Engineer: The target is a bacterial DinB-like domain-containing protein: MNAVDIILVNAKEIRRRSVKVWEAIPENKLHWKPDSEAMSALEMVRHVLESEYYYHLAIVNRGSLTEFHSPFENRPFRSVQDELAFADSYHQEFLNMIGGFSEEELTTIQIDRSDVGYVRSLGDMLMRIGYHESVHTGQLLQYLRSMDANRPRVWD

The starting antibody Fv, with heavy (HC) and light (LC) chains each numbered sequentially, is: VH: QVQLVQSGAEVKKPGSSVKVSCKSSGGSLNNYAISWVRQAPGQGLDWMGGIIPKYGLTAYAQKFQGRVTISADIFSNTAYMELNSLTSEDTAVYFCARSPRYLFWEGLDVWGQGTTVTVSS VL: QSALTQPPAVSGTPGQRVTISCSGSDSNYDFSLVNWYQQFPGTAPKLLIYSNKKRPSVVPDRFSGSKSGTSASLAISGLQSEDEAEYYCAAWDSRSRAYVFGGGTQLTVL

The predicted pose of the binder on its target:
Amino acid sequence: MNAVDIILVNAKEIRRRSVKVWEAIPENKLHWKPDSEAMSALEMVRHVLESEYYYHLAIVNRGSLTEFHSPFENRPFRSVQDELAFADSYHQEFLNMIGGFSEEELTTIQIDRSDVGYVRSLGDMLMRIGYHESVHTGQLLQYLRSMDANRPRVWD
Amino acid sequence: QVQLVQSGAEVKKPGSSVKVSCKSSGGSLNNYAISWVRQAPGQGLDWMGGIIPKYGLTAYAQKFQGRVTISADIFSNTAYMELNSLTSEDTAVYFCARSPRYLFWEGLDVWGQGTTVTVSS
Amino acid sequence: QSALTQPPAVSGTPGQRVTISCSGSDSNYDFSLVNWYQQFPGTAPKLLIYSNKKRPSVVPDRFSGSKSGTSASLAISGLQSEDEAEYYCAAWDSRSRAYVFGGGTQLTVL
Repeated sequence: MNAVDIILVNAKEIRRRSVKVWEAIPENKLHWKPDSEAMSALEMVRHVLESEYYYHLAIVNRGSLTEFHSPFENRPFRSVQDELAFADSYHQEFLNMIGGFSEEELTTIQIDRSDVGYVRSLGDMLMRIGYHESVHTGQLLQYLRSMDANRPRVWD
Repeated sequence: QVQLVQSGAEVKKPGSSVKVSCKSSGGSLNNYAISWVRQAPGQGLDWMGGIIPKYGLTAYAQKFQGRVTISADIFSNTAYMELNSLTSEDTAVYFCARSPRYLFWEGLDVWGQGTTVTVSS
Repeated sequence: QSALTQPPAVSGTPGQRVTISCSGSDSNYDFSLVNWYQQFPGTAPKLLIYSNKKRPSVVPDRFSGSKSGTSASLAISGLQSEDEAEYYCAAWDSRSRAYVFGGGTQLTVL
């Protein structure tokens, strides 16, 4: 198993666990938020899905986008299943992009996001996307606790 | 087998513009990055810019920024390059070329036949 | 000026191994992956090597590429008269967000 395969397994496993948490959000709590400034639970699901697409394009661009027109914006918020169905093709394309890289590309290509304070190798950038999703999975587990909802196991 | 077929040769006056087309057969342009590369007589290859139609992303070499517009029509499977404010220094063969993935940094594995643009008064 | 520097000409005799260099000329660049193109007069360029050392299946294995730091090389072993052509290196420059070609190297087979 090479480094690309490891990154790909990591991305798939993070999503599998995130989906378990997302699907555990009670239907009557999809719009719950801990305070007026926070994202609701369903808004956070969309944020993760949309952020992956943004990072996909930033990798294609080798840096931050000067203009971003998200297909995720301004859609009605209905259900986790609706968000997953919409995002599925974008997620498959993201995984296909990862699988197309060589190990040499992971260490030699630079993604220039200096406008927001960093420049990272391709491999590091790909791992940061999984990190970002995992942070929000942790936040959503805390949301479920605050909702007094069942929290799925994510350590399997 | 993928082919890129370009529009025919053009003769232009200084100050005018030219629009060269690049039609893909055997594959959708939406799955590739499309670059435009020119070559003046006796000179090397000069990348002008490119487009990734799937994401609507464009990139332009600084030398051509403001004078070149690159676009694609997915329905006709055709990419376009328009160069404005022509001078005699724009006399060249203009090539379109694609990458095997929709990434700008990839090798250009399929090339069009080239379009000769001559700018003379 | 190109950020990638190639010698303007190299020559060899049939059966020899020749190399064509491609090096960065700007201390603040990082050209991570290099592609190589072959061009005959009056024709479009042809992709010869990509990602420093990978070869399309239609390209003979006597063409090889390598890279060490900011310097890349195209090697042609078992030189043949049909190898007489112009050769270009190229790379994506993330800082300028542009694909950059070297100035080209004319290979003459004596």

Analyst: Every structure and binding effect here is computed rather than measured.

Engineer: What does LC S32→E, in CDR-L1, do?

Analyst: The mutant is predicted to bind far better and becomes the template. The serine lies against target T108 and hydrogen-bonds to its backbone. Glutamate trades those contacts for a salt bridge with target R62, a loop residue, and HC Y102 gains a hydrogen bond to target H56. Pairing a negative charge with that arginine probably explains the gain.

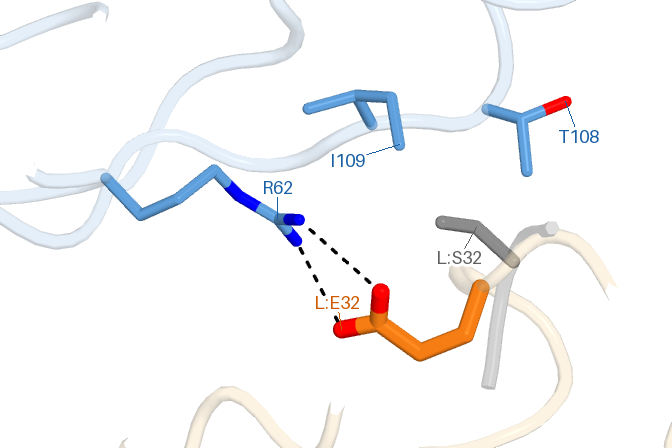
LC S32→E, with the old side chain gray, the new one orange, and target R62, T108 and I109 blue. The close-ups each come from a single predicted structure, whose polar contacts are dashed; the discussion ignores those that don't recur across predictions.

Engineer: How about HC R101→H and W105→Q with LC F31→N?

Analyst: That underperforms badly in silico, so the template stays. In CDR-H3, HC W105 rests against target R62, F101 and I109 and hydrogen-bonds to E105, while HC R101 grazes target G100. LC F31 leans on target Q110. The mutant has no reliable placement. Losing the broad tryptophan ring is a plausible cause, but these changes cannot be separated.

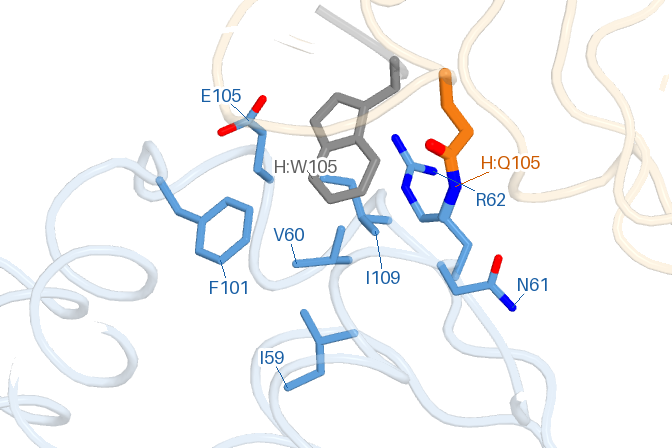
HC W105→Q, with target residues including R62, F101, E105 and I109.

Engineer: And HC Y55→G together with LC S94→Y and R97→I?

Analyst: It is expected to be a much weaker binder. HC Y55, in CDR-H2, hydrogen-bonds to target H56 and covers target L57 and V60, all helical residues. In CDR-L3, LC R97 hydrogen-bonds to target N61, and LC S94 just reaches target R62. Glycine and isoleucine cannot supply those side-chain hydrogen bonds, though the new pose is too uncertain to show which loss matters.

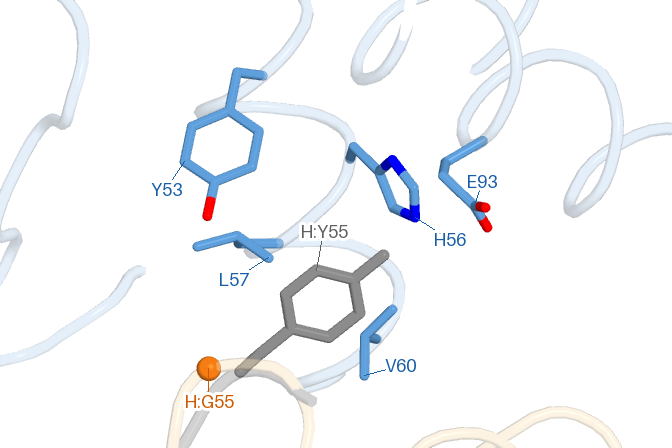
HC Y55→G laid onto the template's pose, near target H56, L57 and V60.

Engineer: What happens with LC W92→E alone?

Analyst: Predicted binding is about the same, and the change is not kept. This CDR-L3 tryptophan sits against target R62, and glutamate preserves that contact while adding a salt bridge. Elsewhere, HC F104 gains a backbone hydrogen bond to target R62, but HC Y102 and W105 lose their bonds to target H56 and E105. Such gains and losses may cancel.

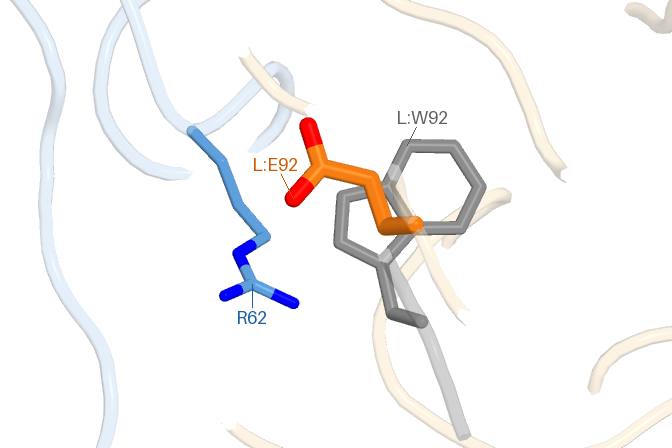
LC W92→E beside target R62.

Engineer: What about HC L57→Q and L103→I with LC E32→L?

Analyst: The modelled interface deteriorates sharply. In the template, HC L57 of CDR-H2 and HC L103 of CDR-H3 both touch target V60, and the latter also meets target F101. The changes make one hydrophobic contact polar, reshape the other, and remove the charge that pairs LC E32 with target R62. Any of these could hurt, and no dependable pose emerges.

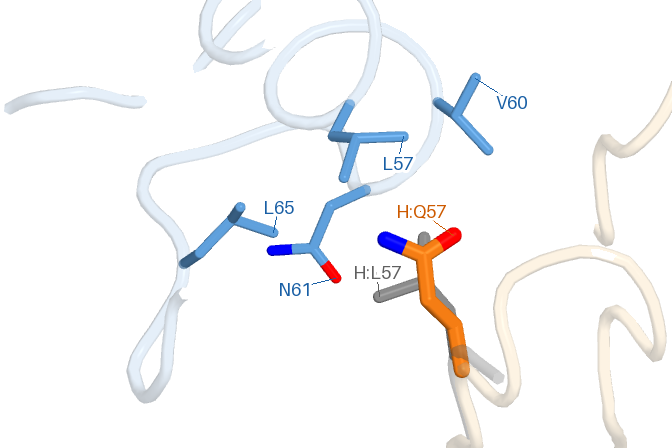
HC L57→Q laid onto the template's pose, with target L57, V60, N61 and L65.

Engineer: How do HC Y55→I and R101→N fare with LC K53→F?

Analyst: They are predicted to destabilize the complex greatly, leaving its arrangement uncertain. HC R101 only brushes target G100 in the template, as LC K53 in CDR-L2 does target E104. Suspicion therefore falls on HC Y55, since isoleucine offers neither its flat ring nor a hydroxyl for target H56, but this mutant does not isolate it.

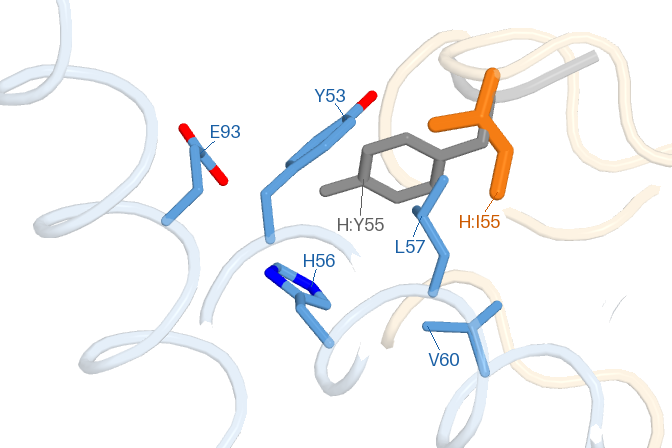
HC Y55→I laid onto the template's pose, beside target H56, L57 and V60.

Engineer: What comes of LC F31→Y, E32→D and N52→P?

Analyst: This mutant is predicted to bind worse. At LC 32, aspartate lies against target T108 and the salt bridge to target R62 is gone, perhaps because the side chain is one carbon shorter. LC Y31 does not hold the contact with target Q110, and LC P52 loses the asparagine's hydrogen bond to target E104. Each loss may contribute.

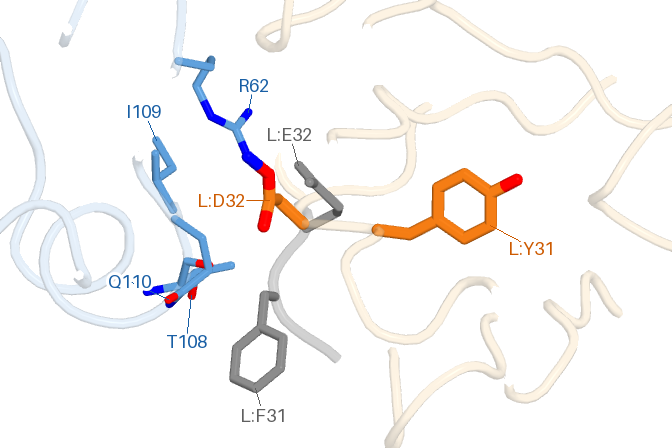
LC E32→D and F31→Y, with target R62, T108, I109 and Q110.

Engineer: And HC Y55→Q by itself?

Analyst: It underperforms the template by a wide margin in silico, and here a single change is responsible. No trustworthy pose remains to inspect. Glutamine can form hydrogen bonds, so polarity alone seems insufficient. The site probably needs the ring lying over target L57 and V60 while its hydroxyl reaches target H56.

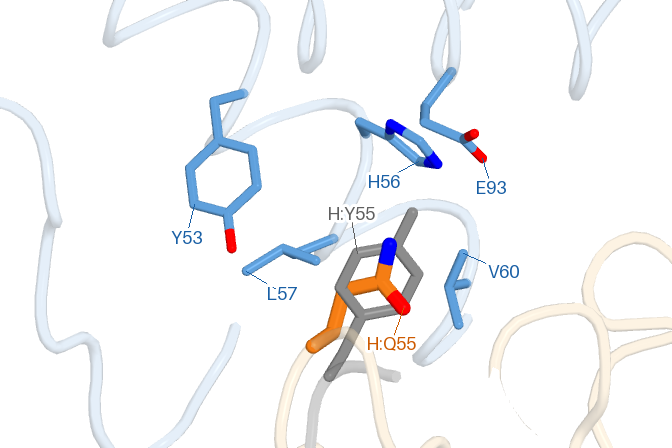
HC Y55→Q among target Y53, H56, L57, V60 and E93.

Engineer: How about HC E106→R with LC F31→S and K53→Y?

Analyst: The modelled interface improves, and all three changes enter the template. HC E106, in CDR-H3, sits close to target E105, negative against negative. Arginine forms a salt bridge there instead and hydrogen-bonds to the backbone of target G100. LC S31 still touches target Q110, and LC Y53 settles against target E104, although LC N52 loses its bond to that residue. Relieving the repulsion is an attractive explanation, but its share is unknown.

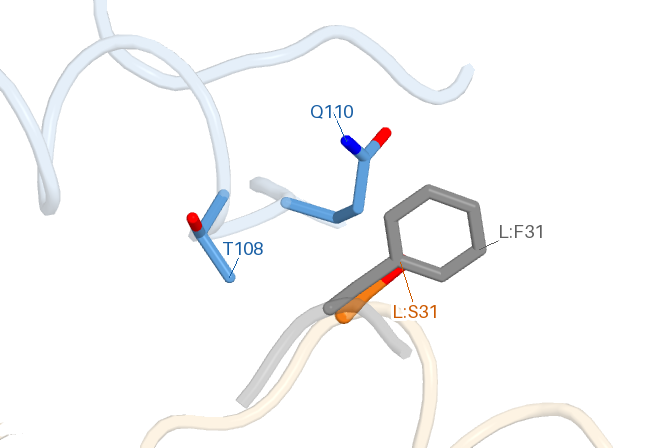
LC F31→S beside target T108 and Q110.

Engineer: What does HC Y55→T do on this template?

Analyst: A far weaker binder is expected. The tyrosine here contacts target H56, L57 and V60 and retains its hydrogen bond, whereas the mutant cannot be placed with confidence. Threonine also carries a hydroxyl, but its short, branched side chain presumably cannot span the same stretch of helix.

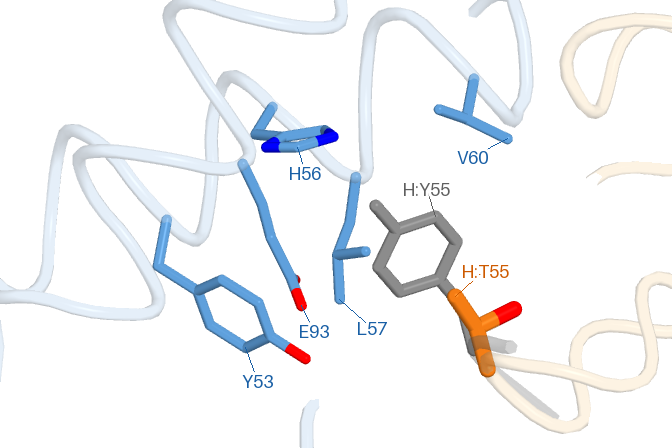
HC Y55→T laid onto the template's pose, with target H56, L57 and V60.

Engineer: And LC S31→F, E32→S and Y53→N?

Analyst: Together they are predicted to bind much worse. LC S32 returns to target T108 and gives up the salt bridge with target R62. LC F31 and N53 have no lasting contacts, so they leave target Q110 and E104. LC S94 gains a hydrogen bond to target R62, which is apparently too little compensation. This fits a preference for glutamate at LC 32.

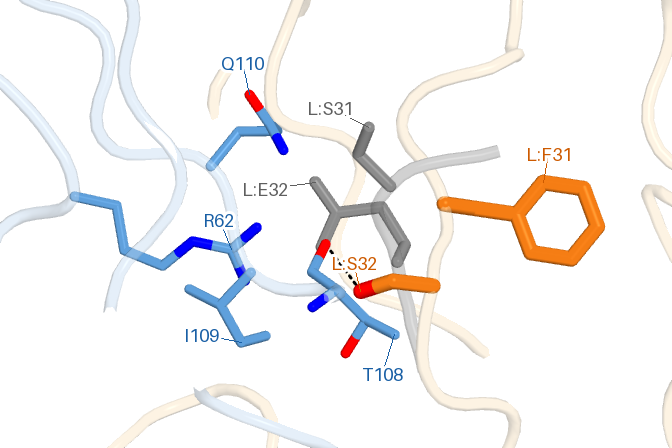
LC E32→S and S31→F, with target R62, T108, I109 and Q110.

Engineer: What about HC R101→Y alone?

Analyst: That change is predicted to destabilize the complex. In the current template, HC R101 hydrogen-bonds to target N96, including its backbone, and lies against target G100. Tyrosine finds no stable contact. A long, flexible hydrogen-bond donor seems to suit this helical surface better than a rigid ring.

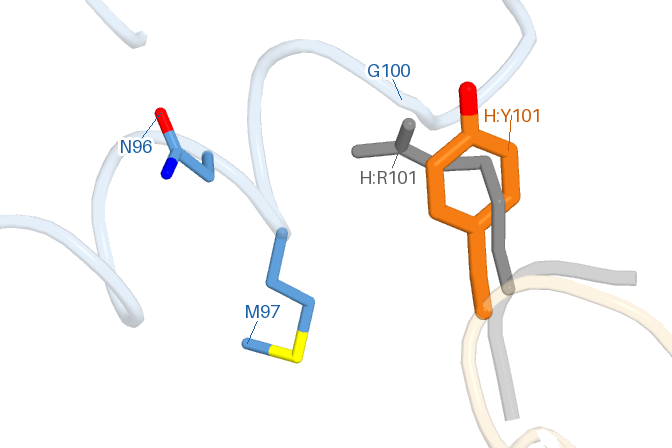
HC R101→Y near target N96, M97 and G100.

Engineer: How does the combination of HC R101→L, L103→G and W105→Y do?

Analyst: In silico, it underperforms severely. HC L101 loses the bonds to target N96 and only skims target V60. HC G103 has no side chain to cover target V60 and F101. HC Y105 still meets target R62 and I109, but no longer F101 or E105. Several CDR-L1 contacts also disappear, which suggests that trimming CDR-H3 loosens the neighbouring light-chain fit.

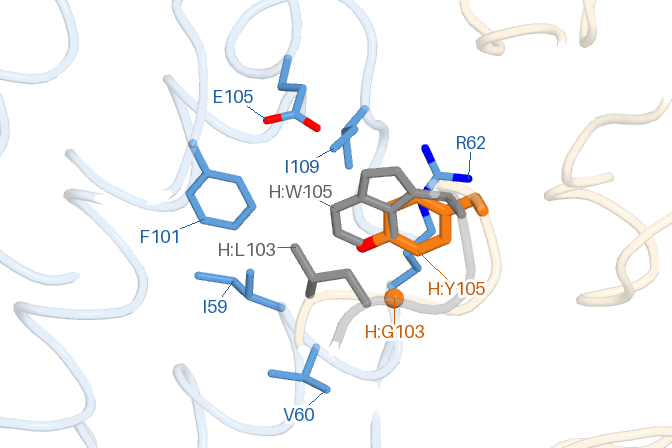
HC W105→Y and L103→G, with target residues including V60, R62, F101 and I109.

Engineer: What follows from LC S94→G?

Analyst: The modelled interface is essentially as good as before, and the template keeps its serine. That residue makes only glancing contact with target R62, and glycine makes no steady contact, so the side chain appears to contribute little here.

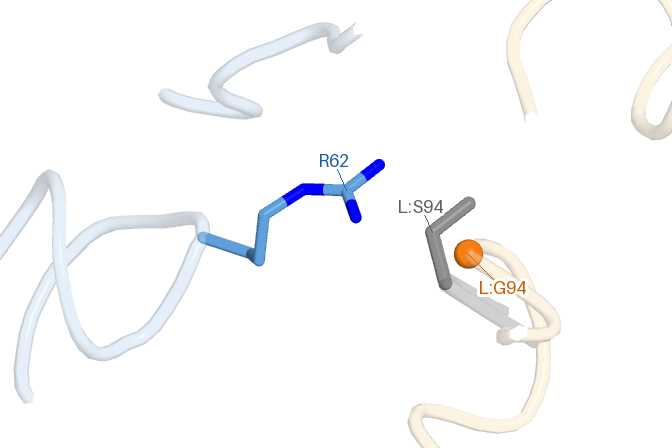
LC S94→G beside target R62.

Engineer: And HC Y102→R with LC S31→H and W92→T?

Analyst: This is expected to be a stronger binder, and it becomes the template. In CDR-H3, HC Y102 lies against target V60 and M97, whereas arginine merely brushes target V60 and E93. LC H31 keeps the contact with target Q110, and LC T92 grazes target R62 as the tryptophan does. Those contacts do not explain the gain. It may be indirect, since LC R97 leaves target N61 to rest on target R62 and G63 and hydrogen-bond to the backbone of target S64.

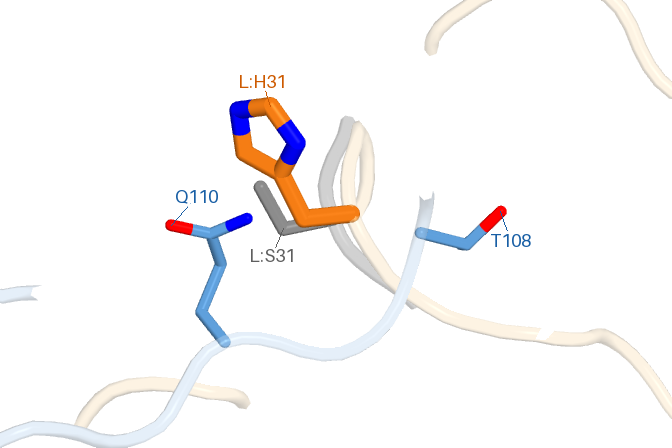
LC S31→H near target T108 and Q110.

Engineer: What about HC R101→L, W105→Y and R106→A?

Analyst: The modelled interface deteriorates greatly. HC L101 drops the backbone bond to target N96, and HC Y105 holds none of the tryptophan's contacts. HC A106 can neither pair with target E105 nor bond to target G100. The unchanged HC L57 and L103 also slip off target V60, so the damage seems to spread from these positions to the nearby hydrophobic contacts.

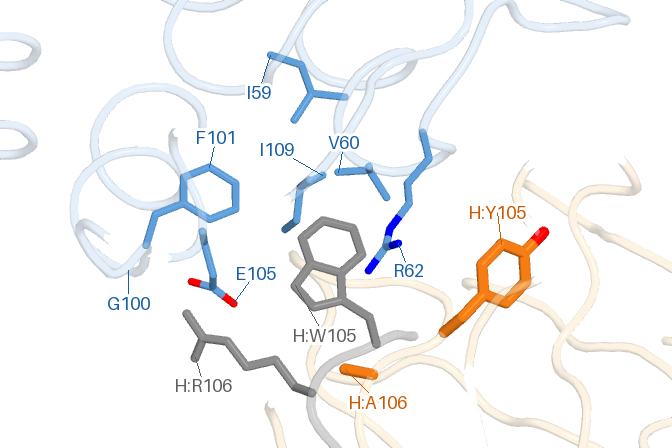
HC W105→Y and R106→A, with target residues including R62, G100, F101, E105 and I109.

Engineer: What does LC H31→Y do?

Analyst: It is predicted to bind about equally well, so histidine stays. Both rings lie against target Q110, and the tyrosine's extra size and hydroxyl bring no evident benefit.

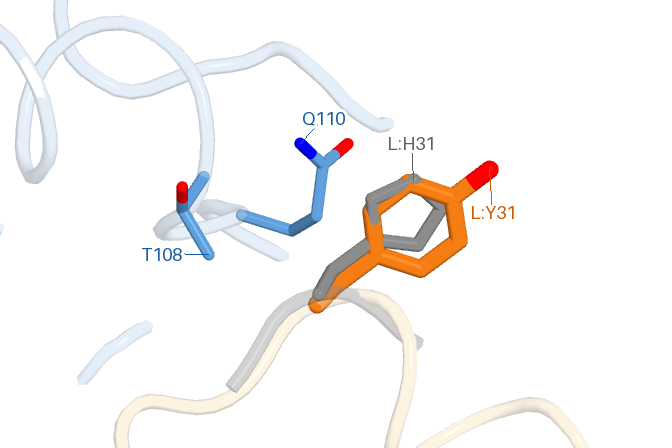
LC H31→Y beside target T108 and Q110.

Engineer: Which design comes out best overall?

Analyst: The current template, carrying HC Y102→R and E106→R with LC F31→H, S32→E, K53→Y and W92→T. It is predicted to bind far better than the starting design, and its interface is modelled with confidence. Its sequence is: VH: QVQLVQSGAEVKKPGSSVKVSCKSSGGSLNNYAISWVRQAPGQGLDWMGGIIPKYGLTAYAQKFQGRVTISADIFSNTAYMELNSLTSEDTAVYFCARSPRRLFWRGLDVWGQGTTVTVSS VL: QSALTQPPAVSGTPGQRVTISCSGSDSNYDHELVNWYQQFPGTAPKLLIYSNYKRPSVVPDRFSGSKSGTSASLAISGLQSEDEAEYYCAATDSRSRAYVFGGGTQLTVL

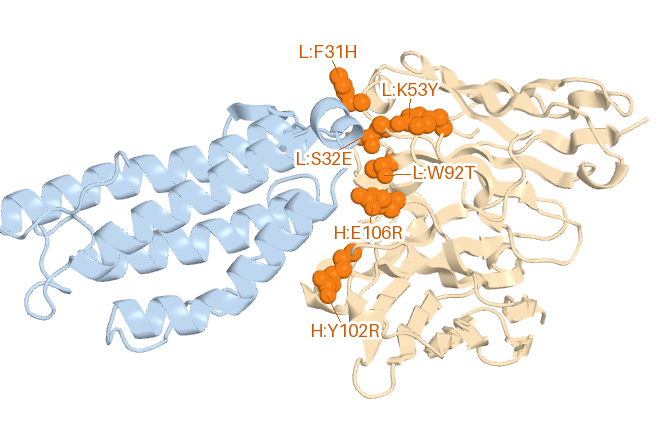
The whole final complex, with the target pale blue, the binder pale orange, and side chains that differ from the start as orange spheres.

Engineer: So what does this target want from a binder?

Analyst: The predictions favor large aromatic and hydrophobic side chains over target L57, V60, F101 and I109. Tyrosine at HC 55 has the clearest support, combining a ring with a hydrogen bond to target H56. HC L57, L103 and W105 complete that cover, although their evidence comes only from combined changes.

Around this patch, they favor complementary charges and hydrogen bonds. Single changes support glutamate at LC 32 for target R62 and arginine at HC 101 for target N96. The best model also pairs HC R106 with target E105, HC K54 with target E93, LC Y53 with target E104, and LC R97 with the target loop from R62 to S64, though their individual worth is untested. LC 31, 92 and 94 appear more tolerant.

The predictions argue against a small or non-aromatic residue at HC 55, tyrosine at HC 101, and a neutral residue at LC 32. Less directly, they disfavor shortening that glutamate, shrinking several CDR-H3 contact residues together, and placing an acid next to target E105.